# A minibinder for dTDP-glucose 4,6-dehydratase

The target was dTDP-glucose 4,6-dehydratase from Pseudomonadota.

Target sequence: MRAWGQTFGLPVLISNCSNNYGPRQFPEKLIPTLILRALSGRSLPIYGDGLNVRDWLFVEDHARALALMLQAAEPGRTYCVGGDAERTNLQIAELVCGALDHLQPRSDGLSYQTQIVFVEDRPGHDRRYAINAGRIAQDLAWRPRIDFDTGIRRTVTWYLEHSDWWRPLTKDGLARMGMRDSLSFHE

Starting binder: MLTPEEVRKLLRESKVIIPEDKVKDGVVLARLLRTASSDDLKAVMKQIEDKLVEKLQILGVNPEDGAENIIVFKFEKKDGSSDYFLIIVR

The predicted pose of the binder on its target:
Amino acid sequence: MRAWGQTFGLPVLISNCSNNYGPRQFPEKLIPTLILRALSGRSLPIYGDGLNVRDWLFVEDHARALALMLQAAEPGRTYCVGGDAERTNLQIAELVCGALDHLQPRSDGLSYQTQIVFVEDRPGHDRRYAINAGRIAQDLAWRPRIDFDTGIRRTVTWYLEHSDWWRPLTKDGLARMGMRDSLSFHE
Amino acid sequence: MLTPEEVRKLLRESKVIIPEDKVKDGVVLARLLRTASSDDLKAVMKQIEDKLVEKLQILGVNPEDGAENIIVFKFEKKDGSSDYFLIIVR
Repeated sequence: MRAWGQTFGLPVLISNCSNNYGPRQFPEKLIPTLILRALSGRSLPIYGDGLNVRDWLFVEDHARALALMLQAAEPGRTYCVGGDAERTNLQIAELVCGALDHLQPRSDGLSYQTQIVFVEDRPGHDRRYAINAGRIAQDLAWRPRIDFDTGIRRTVTWYLEHSDWWRPLTKDGLARMGMRDSLSFHE
Repeated sequence: MLTPEEVRKLLRESKVIIPEDKVKDGVVLARLLRTASSDDLKAVMKQIEDKLVEKLQILGVNPEDGAENIIVFKFEKKDGSSDYFLIIVR
């Protein structure tokens, strides 16, 4: 175990990661926004045609990668860390809605998917980020363990079970953010 | 705990080049004990994983932001001195 205590100067490692997601993510991020807006009866805005692709990395998988890097990586290494979960924003919204339809159906019997709306795309929004995670698998035998369907289900379940955590964030609205109907950040 | 100034000093000593306008968040993960046994190390690593989950969610890591998030690990040795280890998450 030499990575953390050698006397040859300050060791630095780099994680070039994909989009993190999971329980306790602050509500300004895409997945929590979708969950909480759906539960509040609000529209689920999707930019453009919703076909932008991102890779998603469950936060527990990322933490495990960082811990392995501390334990065994050669200082100075850069690792790409991905979740092997490329999804469009529309696919993400559909998965979130499907999980909510199962776990907490709407009282009117309609799918949460009926709340999806398409809004004008923002200038300069990239359609795809690519992650090549071959080196971390080779060097550290790390691979993501949580597939996206499972990770989404765990995330949705967590928000359903922890309304006492996120409700103050939505009610306290931050004036600096100027978002009257959006989720607010609570410290 | 380390101030942002102390983190920047550690970065300069490491000879890592990060543009100043990209360093937006710094998170210090408090001390981890060095251990002599593999069983103790596994327990420490699990505690590190649990703390990292918390810190990653606080940071709100998003590669689209172009931010360089800095996690500083401080390892207290039995002789009272400390080693530092940095992970940059971007």

All structures and outcomes described here were predicted by a model, and none was measured in an experiment.

## The paired strand, the second helix and their surroundings

The first mutant, I88W, altered the fourth strand of the starting binder, which served as the initial baseline. I88 rested against target V12 and I14, and its backbone was hydrogen-bonded to that of target L13 and S15. The mutant was predicted to bind more weakly and was set aside. Tryptophan kept the backbone pairing and the contact with target I14, but exchanged target V12 for W4. The cost therefore probably came from the side chain, a broad ring fitting less well than a compact aliphatic group.

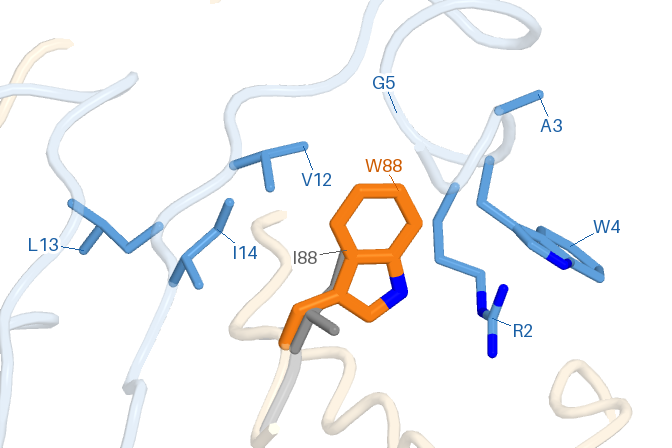
Binder mutation I88W near target W4, V12, L13 and I14, with the old side chain in gray, the new one in orange and target residues in blue. Dashes in these pictures mark polar contacts in a single prediction; the text goes by what most predictions agree on, which may be fewer bonds.

L56F changed a leucine of the binder's second helix that nestled among V59, H62, A63 and L66 on a target helix. The calculation strongly disfavored the mutation, and it was dropped. No reliable bound arrangement emerged, so the new contacts were unknown. A plausible explanation was that a hollow suited to leucine could not hold the larger, rigid ring.

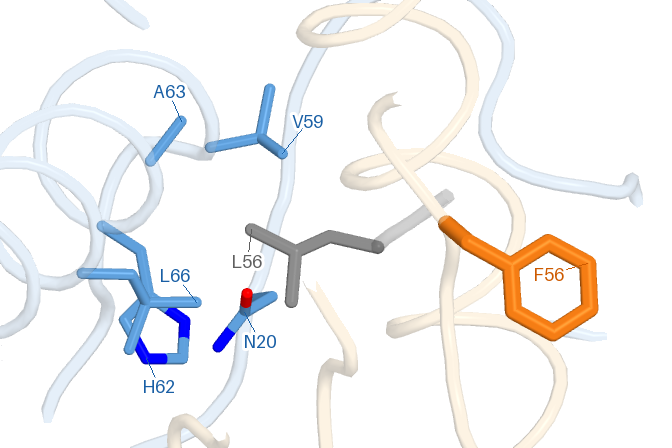
L56F laid onto the baseline pose, with target N20, V59, H62, A63 and L66.

R34E reversed a charge on the binder's second strand, where arginine had no persistent contact with the target. Predicted binding was essentially unchanged, and the baseline stood. Glutamate also found no steady partner, although the binder shifted, bringing its E68 against target M1 and its L86 against target W4. These added contacts brought no evident net benefit.

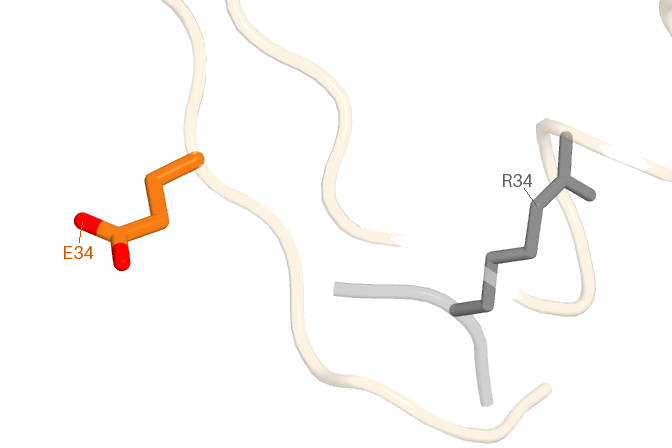
R34E, with the old binder laid onto the new pose and no target residue near enough to draw.

In L52I, the mutation fell on a second-helix leucine that touched target A63, L66 and A67. The calculation neither favored nor disfavored it, so leucine stayed. Isoleucine reached the same target residues, suggesting that this patch accepted either branching pattern in a hydrophobic side chain of that size.

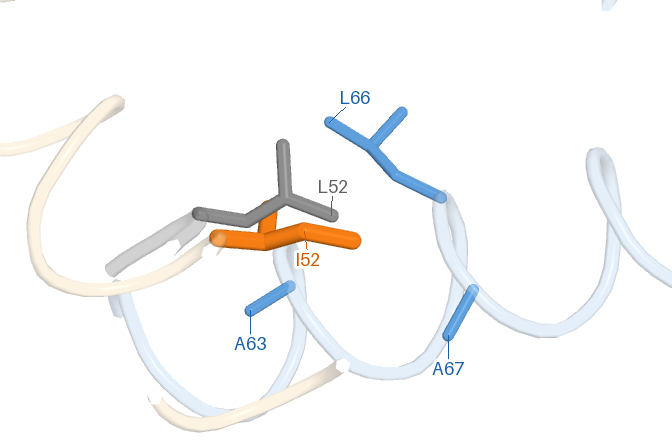
L52I beside target A63, L66 and A67.

F85E put a carboxylate on the binder's fourth strand, replacing a ring that lay against target P11, L13 and L70. This mutant was predicted to bind far more weakly and was discarded. The model could not place it on the target with confidence. Glutamate probably both removed hydrophobic packing and presented a charge to a surface unable to compensate for its loss of water.

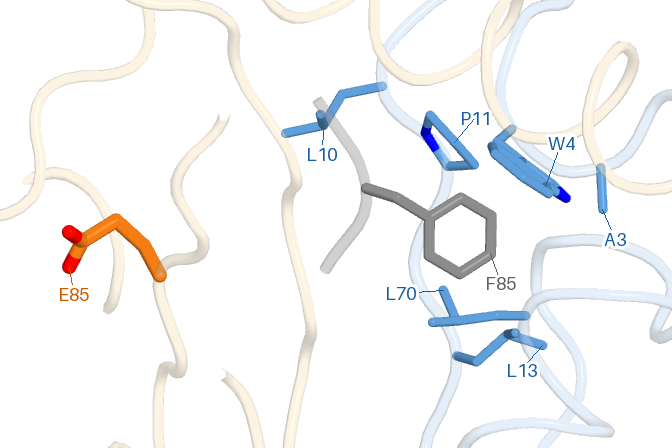
F85E superimposed on the baseline pose, with target residues including P11, L13 and L70.

E6D shortened an acidic side chain in the binder's first helix that had no regular partner on the target. The prediction hardly moved, and the mutation was not retained. Aspartate likewise stayed clear of the interface, which probably explained the indifference.

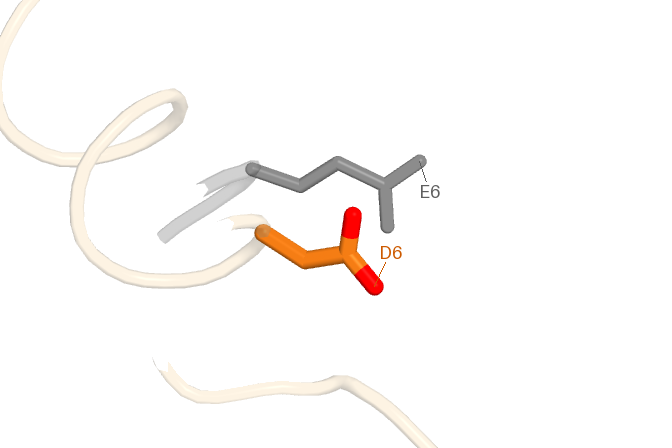
E6D, with no target residue close enough to appear.

## The end of the second helix and the adjoining loop

V61I enlarged a binder loop residue that touched target N20. The mutant was predicted to bind more tightly and became the baseline. Isoleucine still touched target N20, while binder I88 lost its contact with target I14. The extra carbon may have filled the local space better, but the contacts alone did not explain the gain.

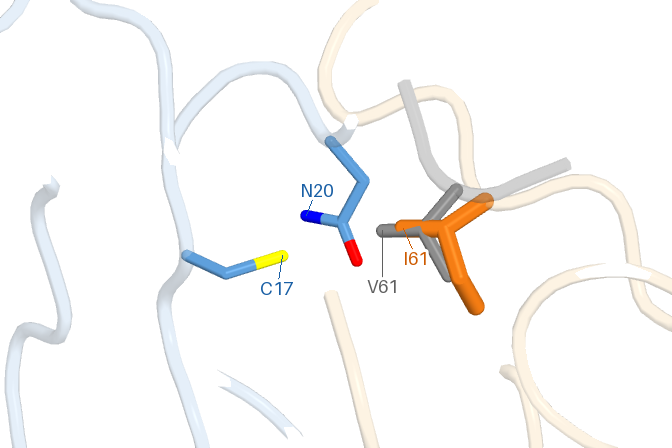
V61I with target C17 and N20.

G60A added a methyl group to the neighboring binder glycine, whose backbone had hydrogen-bonded to target K29 in the starting design. Much weaker binding was predicted, and glycine was kept. The mutant had no dependable docked structure. Glycine can adopt backbone angles and fit spaces that other residues cannot, and the loop may have relied on either property.

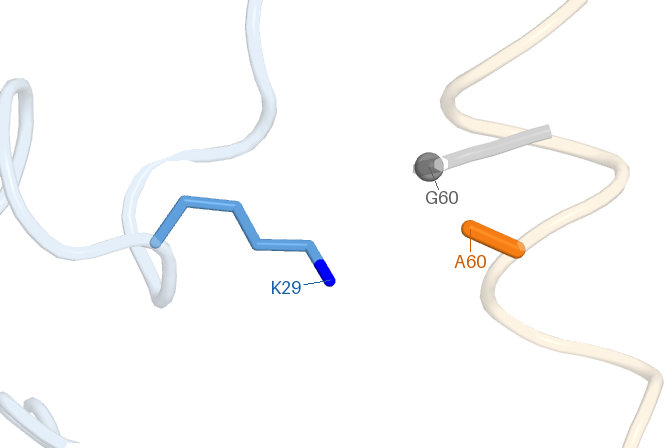
G60A with target K29.

Q57H altered the end of the binder's second helix, where glutamine hydrogen-bonded to the backbone of target G22 and P23 and lay along target R24, Q25 and V59. It was heavily disfavored by the calculation and went no further. The binder shifted, and histidine held no lasting contact with the target. Its ring apparently could not follow the target loop as the flexible glutamine had.

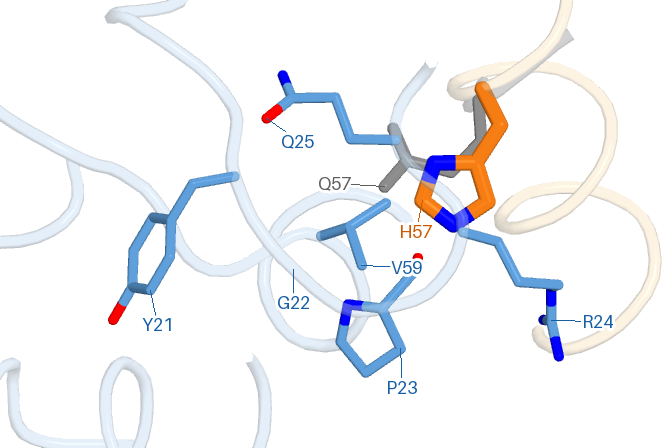
Q57H beside target G22, P23, R24, Q25 and V59.

Q57N shortened that same glutamine, which reached the target loop from G22 to Q25, while preserving its amide. The mutant was predicted to bind more weakly, leaving the baseline in place. Asparagine kept the hydrogen bond to target P23 and the packing against R24 and V59, but lost target G22 and Q25. The binder moved, and its I61 gained a backbone hydrogen bond with target N20. Engaging the loop with a shorter amide may have drawn the binder into a less favorable position.

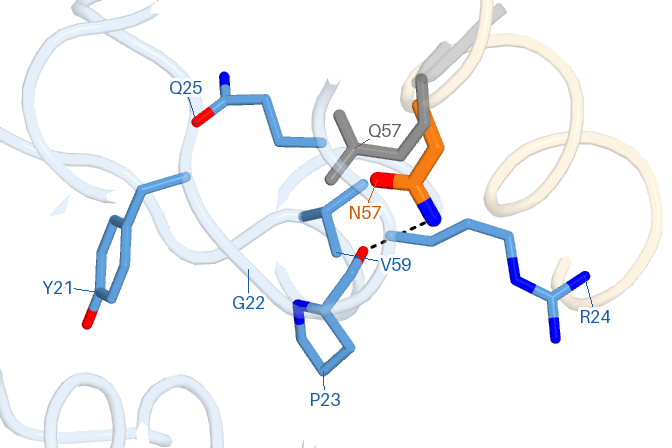
Q57N with target V59 and the stretch from Y21 to Q25.

## The first helix, the loop and the paired strand

V7R placed a long, charged side chain in the binder's first helix, where valine had made no consistent contact with the target. The calculation favored this mutation, and it joined V61I in the baseline. Arginine hydrogen-bonded to the backbone of target M69, L70 and A73 and leaned against L70. As the pose adjusted, binder M1 met target P11 and P75, binder P4 met target A72, and binder F75 left target L70. Arginine probably capped the end of the target helix, where exposed carbonyl oxygens welcome a positively charged donor, although the new packing may also have contributed.

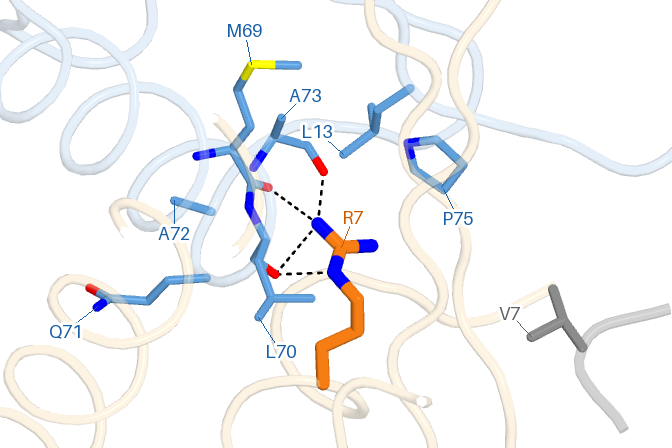
V7R, with the old binder laid onto the new pose, near target M69, L70, A72, A73 and P75.

G60A was then tested on this baseline, in which binder G60 only grazed target K29. The mutant was predicted to bind far more weakly and was rejected. Alanine made no stable contact, and a shift in pose separated binder R7, E49 and I61 from their packing partners, target L70, A63 and N20 respectively. Since glycine itself had scarcely touched the target, its value seemed to lie in the loop geometry it allowed.

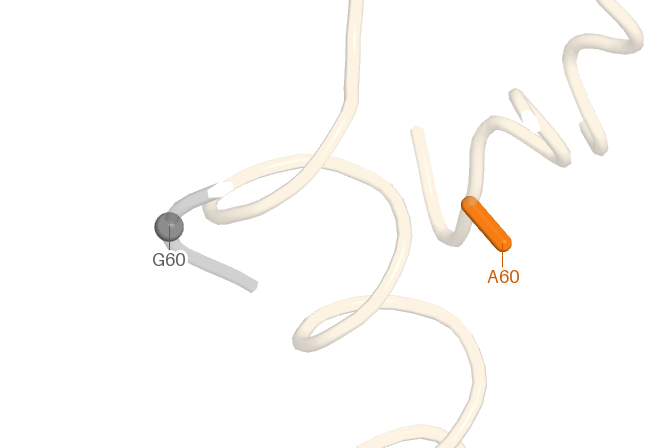
G60A, with the old binder overlaid on the new pose and no target residue within drawing range.

R12K exchanged one positive residue for another at a first-helix position of the binder with no sustained target contact. The calculation had no real preference, so arginine remained. Lysine did not engage the target either, as seemed reasonable for a site outside the interface. A backbone hydrogen bond appeared between binder I61 and target N20 without apparent advantage.

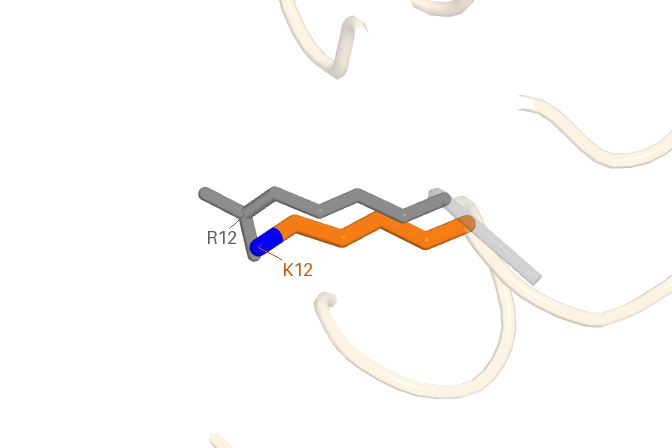
R12K, with no target residue near enough to show.

I87R introduced a charge on the binder's fourth strand, where isoleucine sat among target L13, L66, M69 and L70. Predicted binding became much weaker, and the mutation was abandoned. The binder took up a different pose in which R87 had no steady partner. Unlike the helix end reached by binder R7, this nonpolar cluster presumably offered nothing to satisfy a buried guanidinium group.

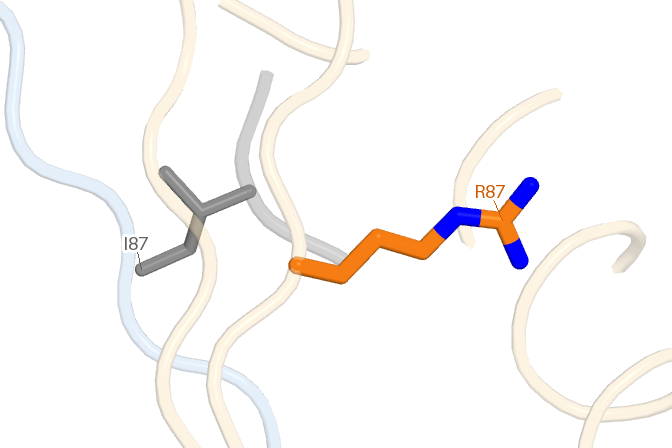
I87R, with the old binder laid onto the new pose and no target residue close enough to draw.

G60Y installed a large aromatic side chain at the binder glycine that brushed target K29. The calculation strongly disfavored it, and the baseline was unchanged. No trustworthy complex was obtained. With both alanine and tyrosine faring badly, the likely problem was having a side chain here at all.

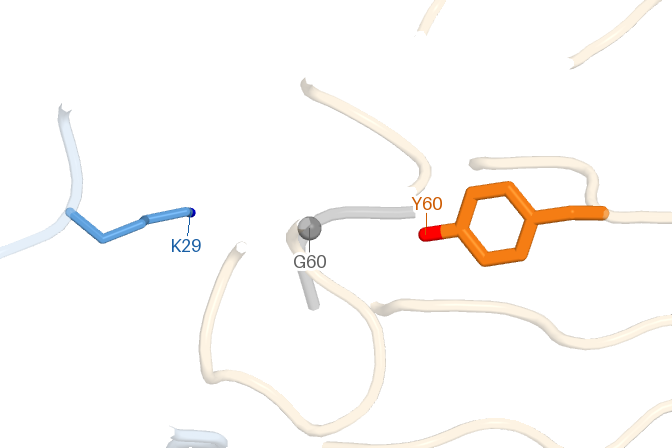
G60Y laid onto the baseline pose, with target K29.

## Polar positions of the second helix and the periphery

Q57S put a small hydroxyl side chain in place of the binder glutamine that bonded to target G22 and P23 and touched R24, Q25 and V59. This mutant was predicted to bind about as tightly as the baseline and was not adopted. Serine only skimmed target P23, R24, Q25 and V59. Elsewhere, binder V27 reached target F26 and binder I58 reached target R24 and F26, while binder V53 lost target V59. Glutamine's hydrogen bonds thus appeared replaceable: serine may have been small enough to allow compensating packing, which was not seen with histidine or asparagine.

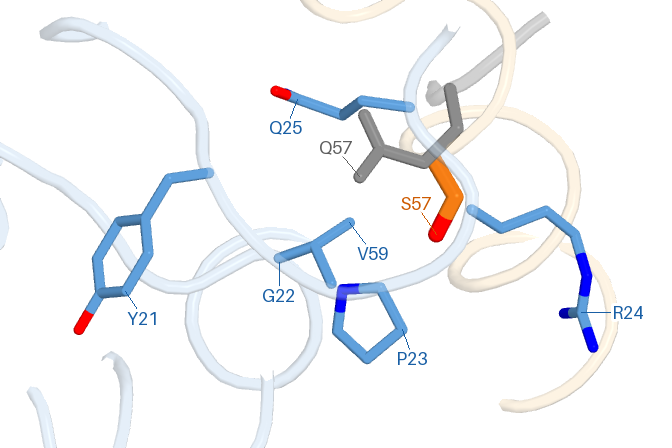
Q57S near target G22, P23, R24, Q25 and V59.

E49D shortened a glutamate of the binder's second helix that lay against target A63 and R64. The mutant was predicted to bind far more weakly, so glutamate was retained. Aspartate hardly reached either residue. Binder R7 lost its hydrogen bond to target M69 and its packing against L70, and binder P4 lost target E74. New contacts of binder E68 and I88 with target M1, and of binder L86 with target W4, did not make up the difference. Because the charge was conserved, shorter reach or aspartate's poorer fit in helices was the likely cause.

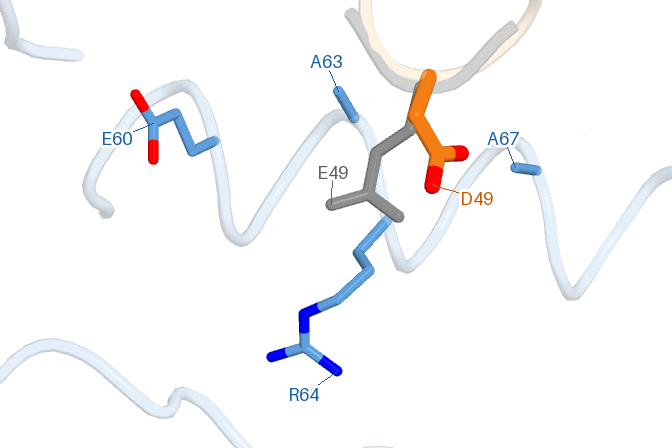
E49D with target E60, A63, R64 and A67.

V28I enlarged a binder loop valine that had no lasting contact with the target. Computed binding stayed about level, and the mutation was left out. Isoleucine also made no steady contact, which probably accounted for the result, although binder L86 picked up target W4.

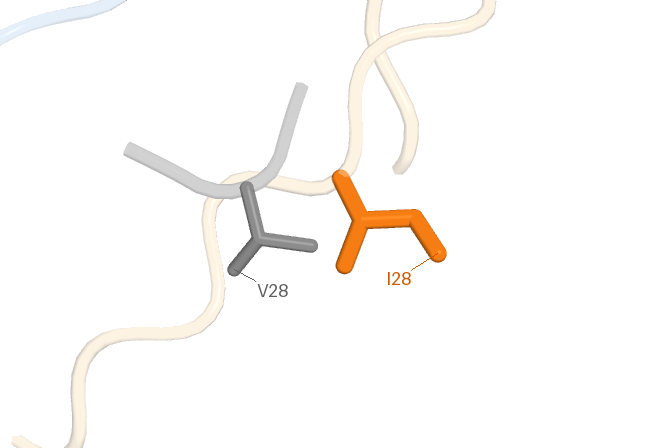
V28I, with no target residue close enough to include.

## The complete interface

The best design carried V7R and V61I. It was predicted to bind far more tightly than the starting binder, and its interface was modelled with confidence.

Final binder: MLTPEERRKLLRESKVIIPEDKVKDGVVLARLLRTASSDDLKAVMKQIEDKLVEKLQILGINPEDGAENIIVFKFEKKDGSSDYFLIIVR

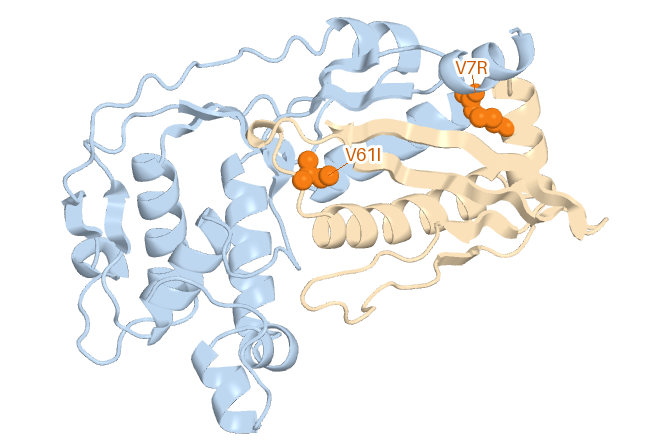
The whole final complex, with the target in pale blue, the binder in pale orange and the side chains introduced by V7R and V61I as orange spheres.

The predictions favored a binder that paired the backbone of its L86, I88 and R90 with target L13, S15 and C17 and covered the adjacent helix with hydrophobic side chains. Binder F85 and I87 served the nonpolar patch around target L13 and L70. Along the target helix, leucine suited binder position 56, leucine or isoleucine suited position 52, and position 49 did better with glutamate than with the shorter aspartate.

At the margins, the calculation favored arginine at binder position 7 to meet the backbone at the end of the target helix, isoleucine at 61 against target N20, glycine at 60, and glutamine or serine at 57. It was indifferent to the mutations tried at binder positions 6, 12, 28 and 34. The changes it argued against were charges at 85 and 87, bulky rings at 56 and 88, histidine or asparagine at 57, a shortened acid at 49 and an added side chain at 60.